Interviewer: What is the target, and where does the binder sit?

Designer: It is a DUF4440 domain-containing protein from Pseudomonadota. A 90-residue helical minibinder lies across a site of loops, helix and strands, where arginines accompany a hydrophobic patch. All structures and effects on binding here are computed, not measured.

Interviewer: The target sequence is: MESDRDKDVQAIRSLVARQFNSISWREGETPDWAAFERDFLPDAALYASARPLRSQTTGQFIERMSGLVGKTLHSFEETVLGSRIHVFGNVAVAVIACENVENGMETNRNVEMMLLVKDEGVWRIAAQAWDRQDAANPVTSQVWEPEGRSP

The starting binder is: SDEEEYQRFVKRLKNARAFLERINANPKGIFTVHDSETLMNIKDDLKDMVQELKDFAESSGISKEKVEALEKERKKLYDLFKEVYRKVMG

The predicted pose of the binder on its target:
């Protein structure tokens, strides 16, 4: 039988896949904001890579992205390159490397970090932050691969 | 110190101006999701700054004229934000 931790890791991996799929769209489509929002706590805080730093609600994130849809952003695809998930009981962290393509042209890589909590058997995102790769911080397989001995 | 806080306001406004002027000068150029994050963060920072500058004027030893100049710049940048927003979003 799967351990409880293995089940939790699998549930969080599924959550991550749902999240990035919910905000990916092809031209003529719109993001699935209901699916996106479902996996967050109501008071979840989002911290984008932009500076100055401002926290966002999920509603503010949705509003910002909606302002782009069909105006300057006709398609957006965010793909998981890899992830590391650490579970302790009813709390977890996920470190996710992703690649996104804007309008089929602008390719960027991010690292996304999620703090997750389980309540009533359901994992939800309590906070999420991300940053873009740059010359000082390239996104490579080292973000999600084990760096040394396994515990 | 009051002077360090004053310089933090100056830097925030300078950085906001640089971004807004860049986008405004080429609104048909590439405008990324990251740019939209910056734009909306600047909006909220400029809105919050209204009260921050009022509080700073009341509590600091910085001259009222210097703080008023910061508020005048903040207001101009908020107007510029609205122009940029109209061009690239909404």
């Amino acid at each position: 039988m799967e351990s409880d931790r293995d089940k939790d890791v699998q549930a969080i991996r599924s959550l991550v896949a749902r999240q990035f799929n919910s905000i990916s769209w092809r031209e003529g489509e719109t993001p699935d904001w209901a699916a996106f929002e479902r996996d967050f706590l109501p008071d979840a805080a989002l911290y984008a890579s932009a500076r100055p730093l401002r926290s966002q609600t999920t509603g503010q994130f949705i509003e910002r992205m909606s302002g782009l849809v069909g105006k300057t952003l006709h398609s957006f695809e965010e793909t998981v390159l890899g992830s590391r998930i650490h579970v302790f009981g009813n709390v977890a962290v996920a470190v996710i490397a992703c690649e996104n393509v804007e309008n089929g042209m602008e390719t960027n890589r991010n690292v996304e970090m999620m703090l997750l909590v389980k309540d009533e058997g359901v994992w939800r995102i309590a906070a999420q932050a991300w940053d873009r790769q740059d010359a000082a911080n390239p996104v490579t397989s080292q973000v999600w691969e084990p760096e040394g001995r396994s515990p | 110190s009051d002077e360090e806080e004053y310089q933090r306001f100056v830097k925030r406004l300078k950085n906001a101006r640089a971004f807004l002027e860049r986008i405004n000068a080429n609104p048909k150029g590439i405008f990324t999701v990251h740019d939209s994050e910056t734009l909306m963060n600047i909006k909220d920072d400029l809105k919050d700054m209204v009260q921050e500058l009022k509080d700073f004027a009341e509590s600091s030893g910085i001259s009222k004229e210097k703080v008023e100049a910061l508020e005048k710049e903040r207001k101009k940048l908020y107007d510029l934000f609205k122009e940029v927003y109209r061009k690239v979003m909404g």

What comes of swapping the binder's loop residue Thr32 to Asn?

Designer: The swap is predicted to be neutral. Threonine only grazes target Glu102, while asparagine hydrogen-bonds to target Glu106. Binder Ile30 loses its contact with that glutamate, so the effects may cancel. Thr32 stays.

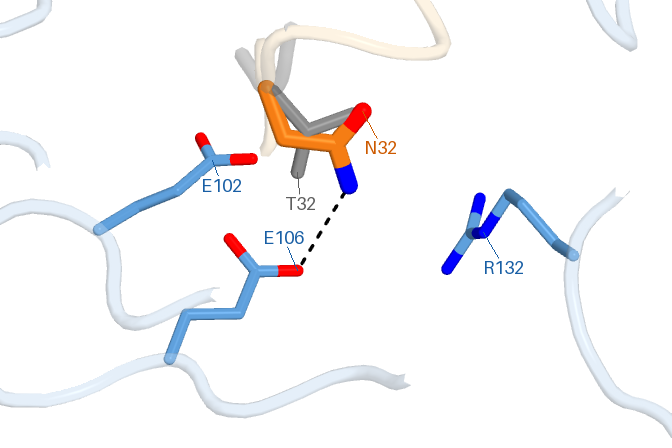
Binder Thr32 to Asn, with the old side chain gray, the new one orange, and target Glu102, Glu106 and Arg132 blue. In every panel, a dashed line is a polar contact in that particular model; only those that persist from model to model count as bonds in the text.

Interviewer: What about Glu37 to Lys with Asn41 to His, in the second helix?

Designer: That candidate ranks far worse and is dropped. Glu37 hydrogen-bonds to target Ser49 and Trp130, and Asn41 to the backbone of target Pro52. The altered binder cannot be placed reliably, so its contacts are unknown. Target Arg64 may repel the lysine, but either swap could be responsible.

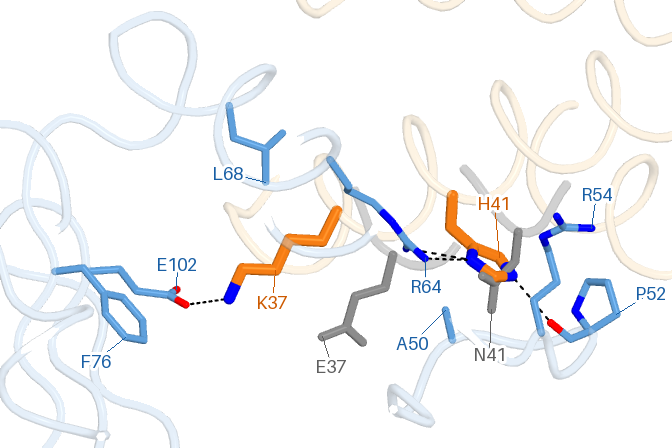
Binder Glu37 to Lys and Asn41 to His, with target residues including Pro52, Arg54 and Arg64.

Interviewer: And Asp45 to Glu, further along that helix?

Designer: Computed binding holds about level, so Asp45 remains. Aspartate skims target Pro52 and Arg54, whereas the longer glutamate rests against the proline, to no evident advantage.

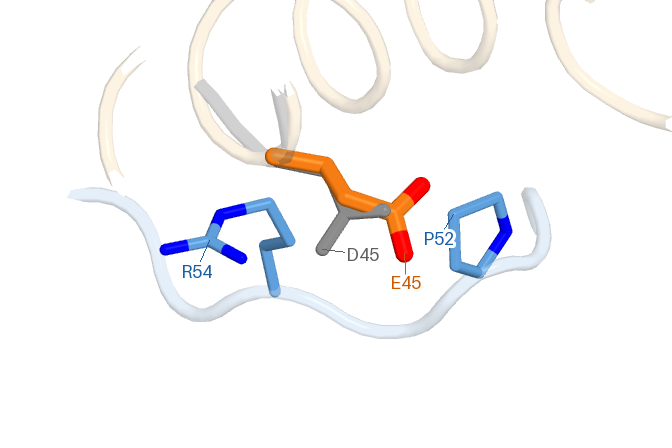
Binder Asp45 to Glu, beside target Pro52 and Arg54.

Interviewer: Suppose Asn41 to Asp comes with Asp45 to Asn?

Designer: The pair ranks about the same and is not kept. Position 41 loses its hydrogen bond to target Pro52. Asn45 now leans on that proline and binder Asp44 forms a salt bridge with target Arg54, which may compensate.

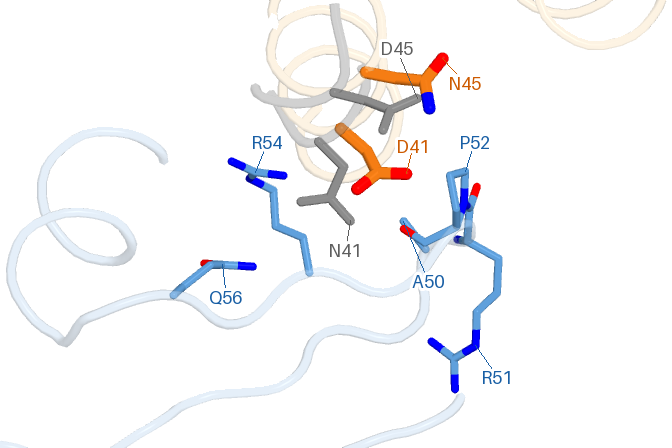
Binder Asn41 to Asp and Asp45 to Asn, with target Ala50, Arg51, Pro52 and Arg54.

Interviewer: How does Asp44 to Glu fare?

Designer: It is predicted to be neutral. Aspartate hardly reaches target Arg54, while glutamate lies against it and adds a backbone hydrogen bond. The contacts don't explain the lack of gain, and Asp44 stays.

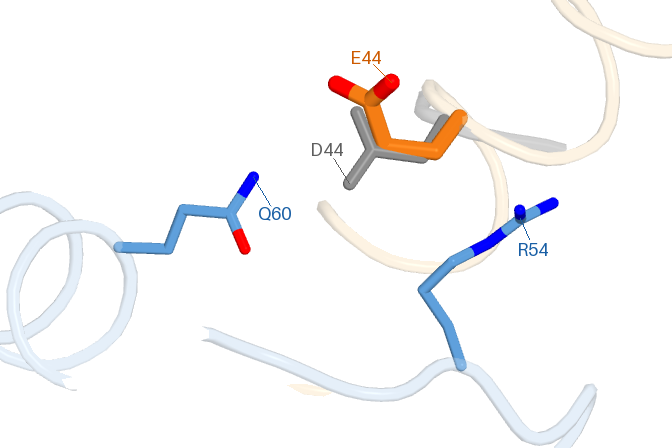
Binder Asp44 to Glu, with target Arg54 and Gln60.

Interviewer: What does Asp45 to Ser do?

Designer: It leaves computed binding much as it was and is set aside. Serine, like aspartate, only brushes target Pro52, while binder Ile42 settles against that ring. Position 45 seems not to need its charge.

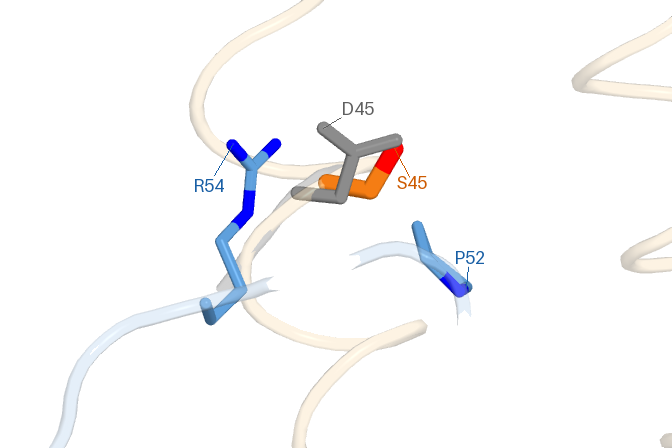
Binder Asp45 to Ser, near target Pro52 and Arg54.

Interviewer: And Glu68 to Lys, in the binder's third helix?

Designer: The ranking hardly moves, so Glu68 remains. Neither side chain keeps contact with the target, which probably explains why reversing the charge is tolerated.

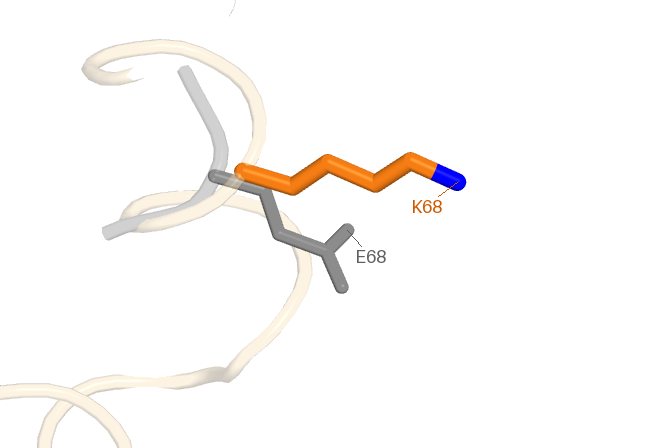
Binder Glu68 to Lys, with no target residue near enough to draw.

Interviewer: Back in the binder's loop, what about Ile30 to Asp?

Designer: This is predicted to be neutral and is not adopted. Isoleucine's contact with target Glu106 becomes a close approach of negative charges. That is usually unfavorable, but a new hydrogen bond from binder Glu37 to the backbone of target Ser49 may offset it.

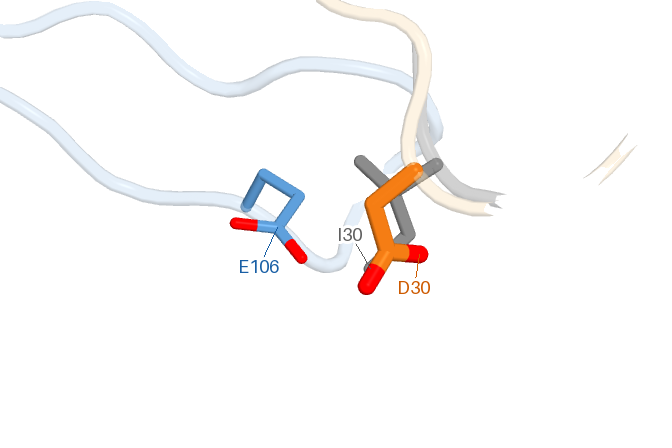
Binder Ile30 to Asp, next to target Glu106.

Interviewer: What follows from Val88 to Ser, late in the third helix?

Designer: It ranks about level, leaving the start as the best design so far. Valine skirts target Lys71 and Thr72, and serine only Thr72, suggesting a peripheral position.

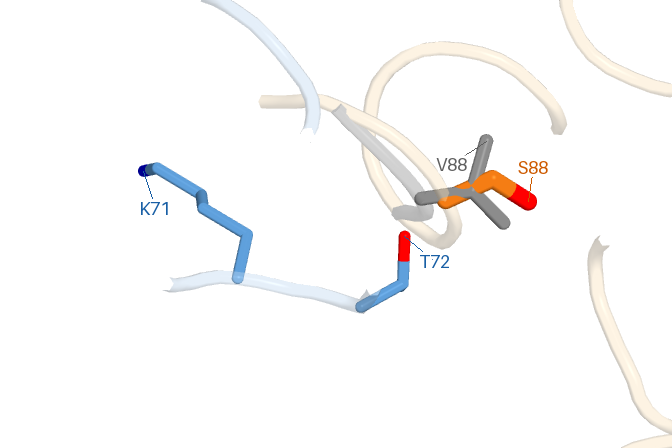
Binder Val88 to Ser, with target Lys71 and Thr72.

Interviewer: How about Glu3 to Lys together with Glu37 to Gln?

Designer: This candidate is predicted to bind more tightly and becomes the best design so far. Position 3, in the first helix, has no lasting target contact either way. Position 37 trades hydrogen bonds with target Ser49 and Trp130 for ones with Gln56 and Arg64. An amide can both donate and accept hydrogen bonds, which may suit these partners, though neither swap is tested alone.

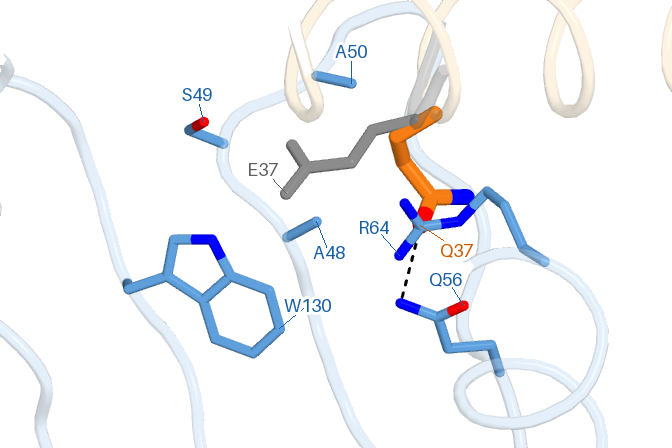
Binder Glu37 to Gln, among target Ala48, Ser49, Ala50, Gln56, Arg64 and Trp130.

Interviewer: On that design, what do Val33 to Tyr and Ile42 to Val do?

Designer: Computed binding goes down, so both second-helix swaps are discarded. Tyrosine keeps valine's packing with target Met65 and Phe76 but loses that with Leu73 and Glu102, and the shorter Val42 scarcely reaches target Pro52. Binder Gln37 also loses its hydrogen bonds, perhaps because the helix shifts. Either swap could contribute.

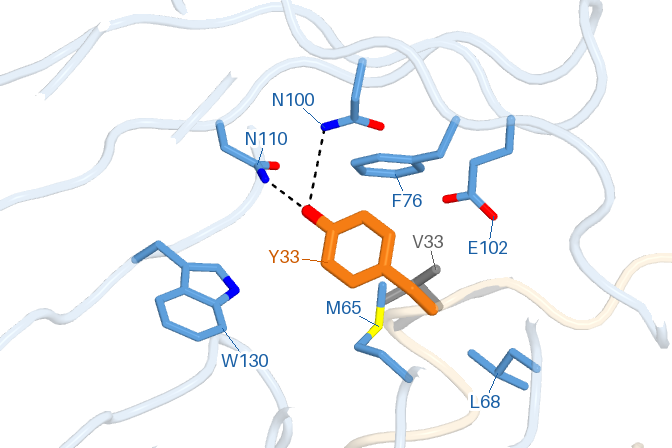
Binder Val33 to Tyr, with target residues including Met65, Phe76 and Glu102.

Interviewer: And the binder's neighboring His34 to Asn?

Designer: It is predicted to be neutral, and His34 stays. Asparagine preserves the hydrogen bond to target Ser49 and contact with Arg132. Histidine's hydrogen bond to that arginine and its packing against target Ser49 and Ala50 appear dispensable.

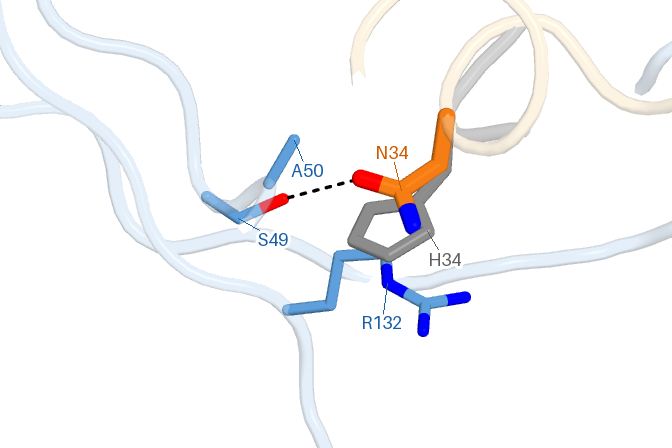
Binder His34 to Asn, with target Ser49, Ala50 and Arg132.

Interviewer: What happens with Ser36 to His, in the same helix?

Designer: The swap is predicted to strengthen binding and is carried forward. Histidine gives up serine's hydrogen bond to target Arg64 but still lies against Arg64 and Leu68. That arginine now hydrogen-bonds to binder Asn41 and forms a salt bridge with binder Asp44, so the larger ring may steer it toward these partners. Binder Thr32 also gains contact with target Glu102.

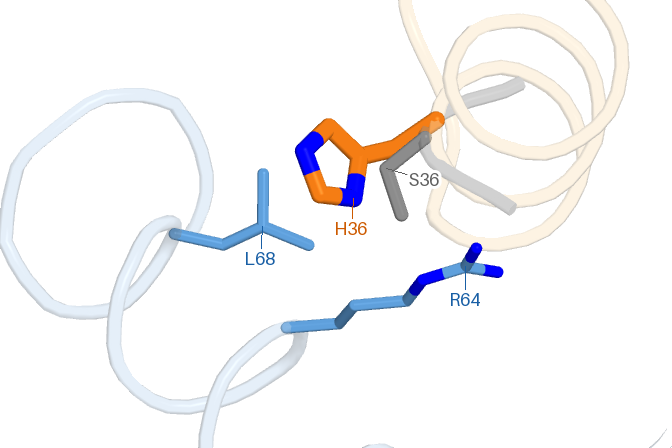
Binder Ser36 to His, beside target Arg64 and Leu68.

Interviewer: What about Thr32 to Phe with Asn41 to Gln?

Designer: The pair ranks worse than the best design so far and is dropped. Phenylalanine adds contacts with target Leu68 and Thr72. Glutamine hydrogen-bonds to the backbone of target Arg54, replacing asparagine's bonds to Pro52 and Arg64. Binder Val33, His34 and Ile42 each lose some packing, so the added bulk may disturb the fit, though the swaps cannot be separated.

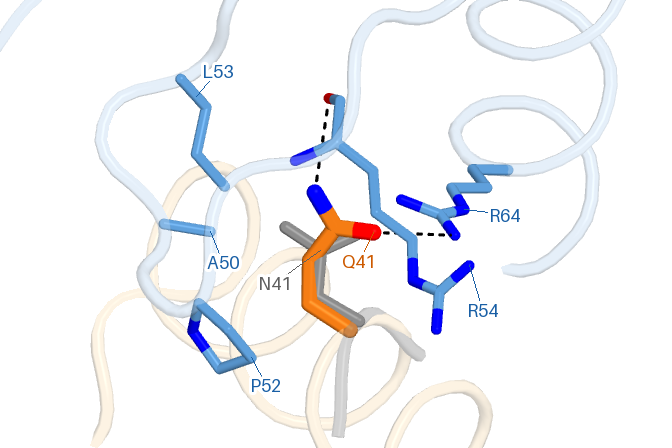
Binder Asn41 to Gln, with target Ala50, Pro52, Arg54 and Arg64.

Interviewer: And Asn41 to Arg alone?

Designer: It is predicted to be deleterious, so Asn41 stays. Arginine still touches target Pro52 and Arg54 but lacks the hydrogen bonds to the Pro52 backbone and Arg64. Losing those while bringing positive charge near the target's arginines is a plausible cause.

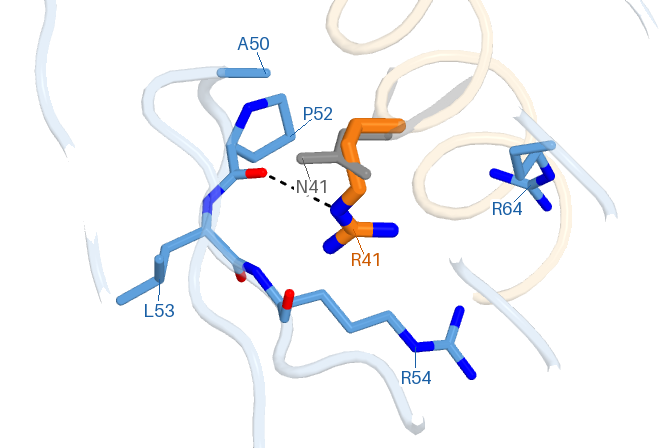
Binder Asn41 to Arg, with target Pro52, Leu53, Arg54 and Arg64.

Interviewer: How does Met89 to Leu fare, in the third helix?

Designer: Computed binding is essentially unchanged, and Met89 is retained. Methionine rests on target Leu68, while leucine only grazes Leu68, Lys71 and Thr72, suggesting that this packing contributes little.

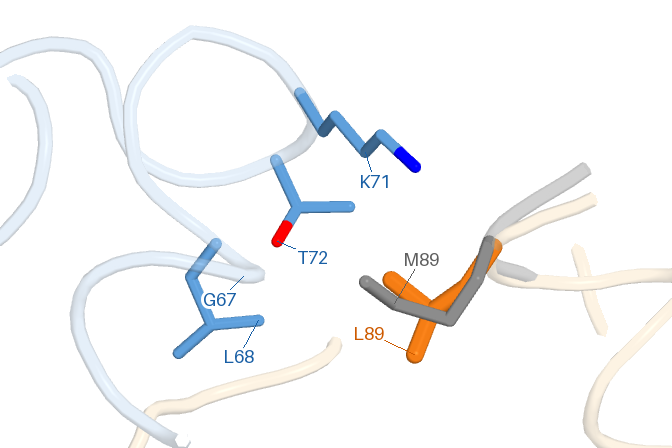
Binder Met89 to Leu, near target Gly67, Leu68, Lys71 and Thr72.

Interviewer: What of Val33 to Tyr combined with His36 to Tyr?

Designer: The candidate ranks about the same and is not kept. Tyr33 retains target Met65 and the backbone hydrogen bond with Glu102, but meets Phe61 and Trp130 in place of Leu73 and Phe76. Tyr36 covers target Arg64 and Leu68 as histidine does, adding a hydrogen bond to the arginine's backbone. Tyrosine at 33 therefore seems tolerable in some settings.

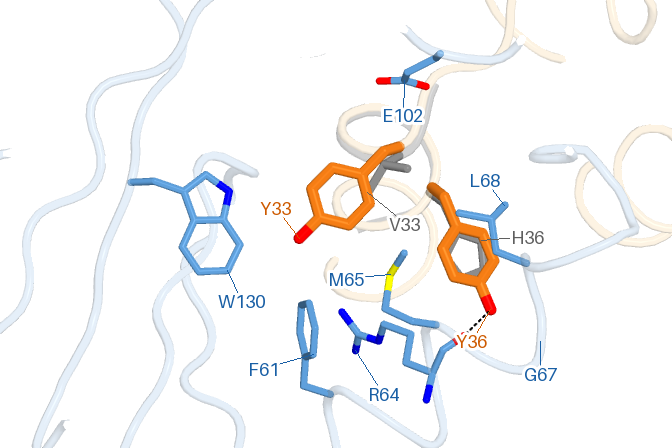
Binder Val33 to Tyr and His36 to Tyr, with target residues including Phe61, Arg64, Met65, Leu68 and Trp130.

Interviewer: Which design comes out best overall?

Designer: The one carrying Glu3 to Lys, Glu37 to Gln and Ser36 to His. It ranks far better than the start, and its interface is predicted with confidence.

Its sequence is: SDKEEYQRFVKRLKNARAFLERINANPKGIFTVHDHQTLMNIKDDLKDMVQELKDFAESSGISKEKVEALEKERKKLYDLFKEVYRKVMG

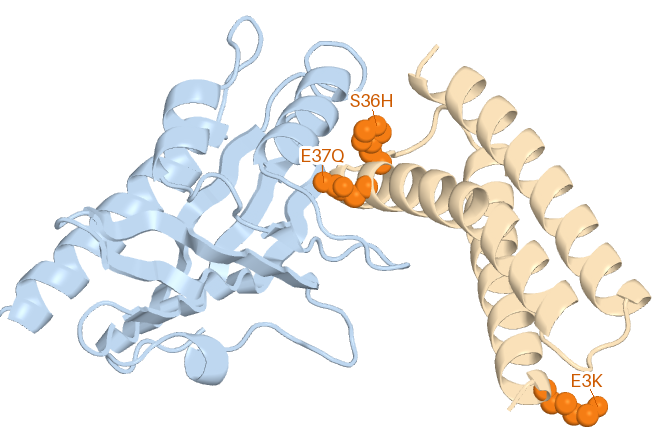
The final complex, with the target pale blue, the binder pale orange and side chains that differ from the start as orange spheres.

Interviewer: So what does this target want from a binder?

Designer: The predictions favor an interface carried by the binder's second helix, gathered around target Arg64. They favor a ring at 36 against that arginine and Leu68, and glutamine at 37 bonding to target Gln56 and Arg64. At 41 they favor a short polar side chain, with asparagine linking the target's Pro52 backbone to Arg64. Valine at 33 fits the hydrophobic patch by target Met65 and Phe76, while histidine or asparagine at 34 bonds to target Ser49. Binder Asp44 and Asp48 pair with target Arg64 and Arg54, respectively.

The predictions argue against arginine at 41, and against three combinations in the binder: Phe32 with Gln41, Tyr33 with Val42, and above all Lys37 with His41. The swaps tried at binder positions 30, 45, 68, 88 and 89 make little difference, and an extra contact alone is no assurance of tighter predicted binding.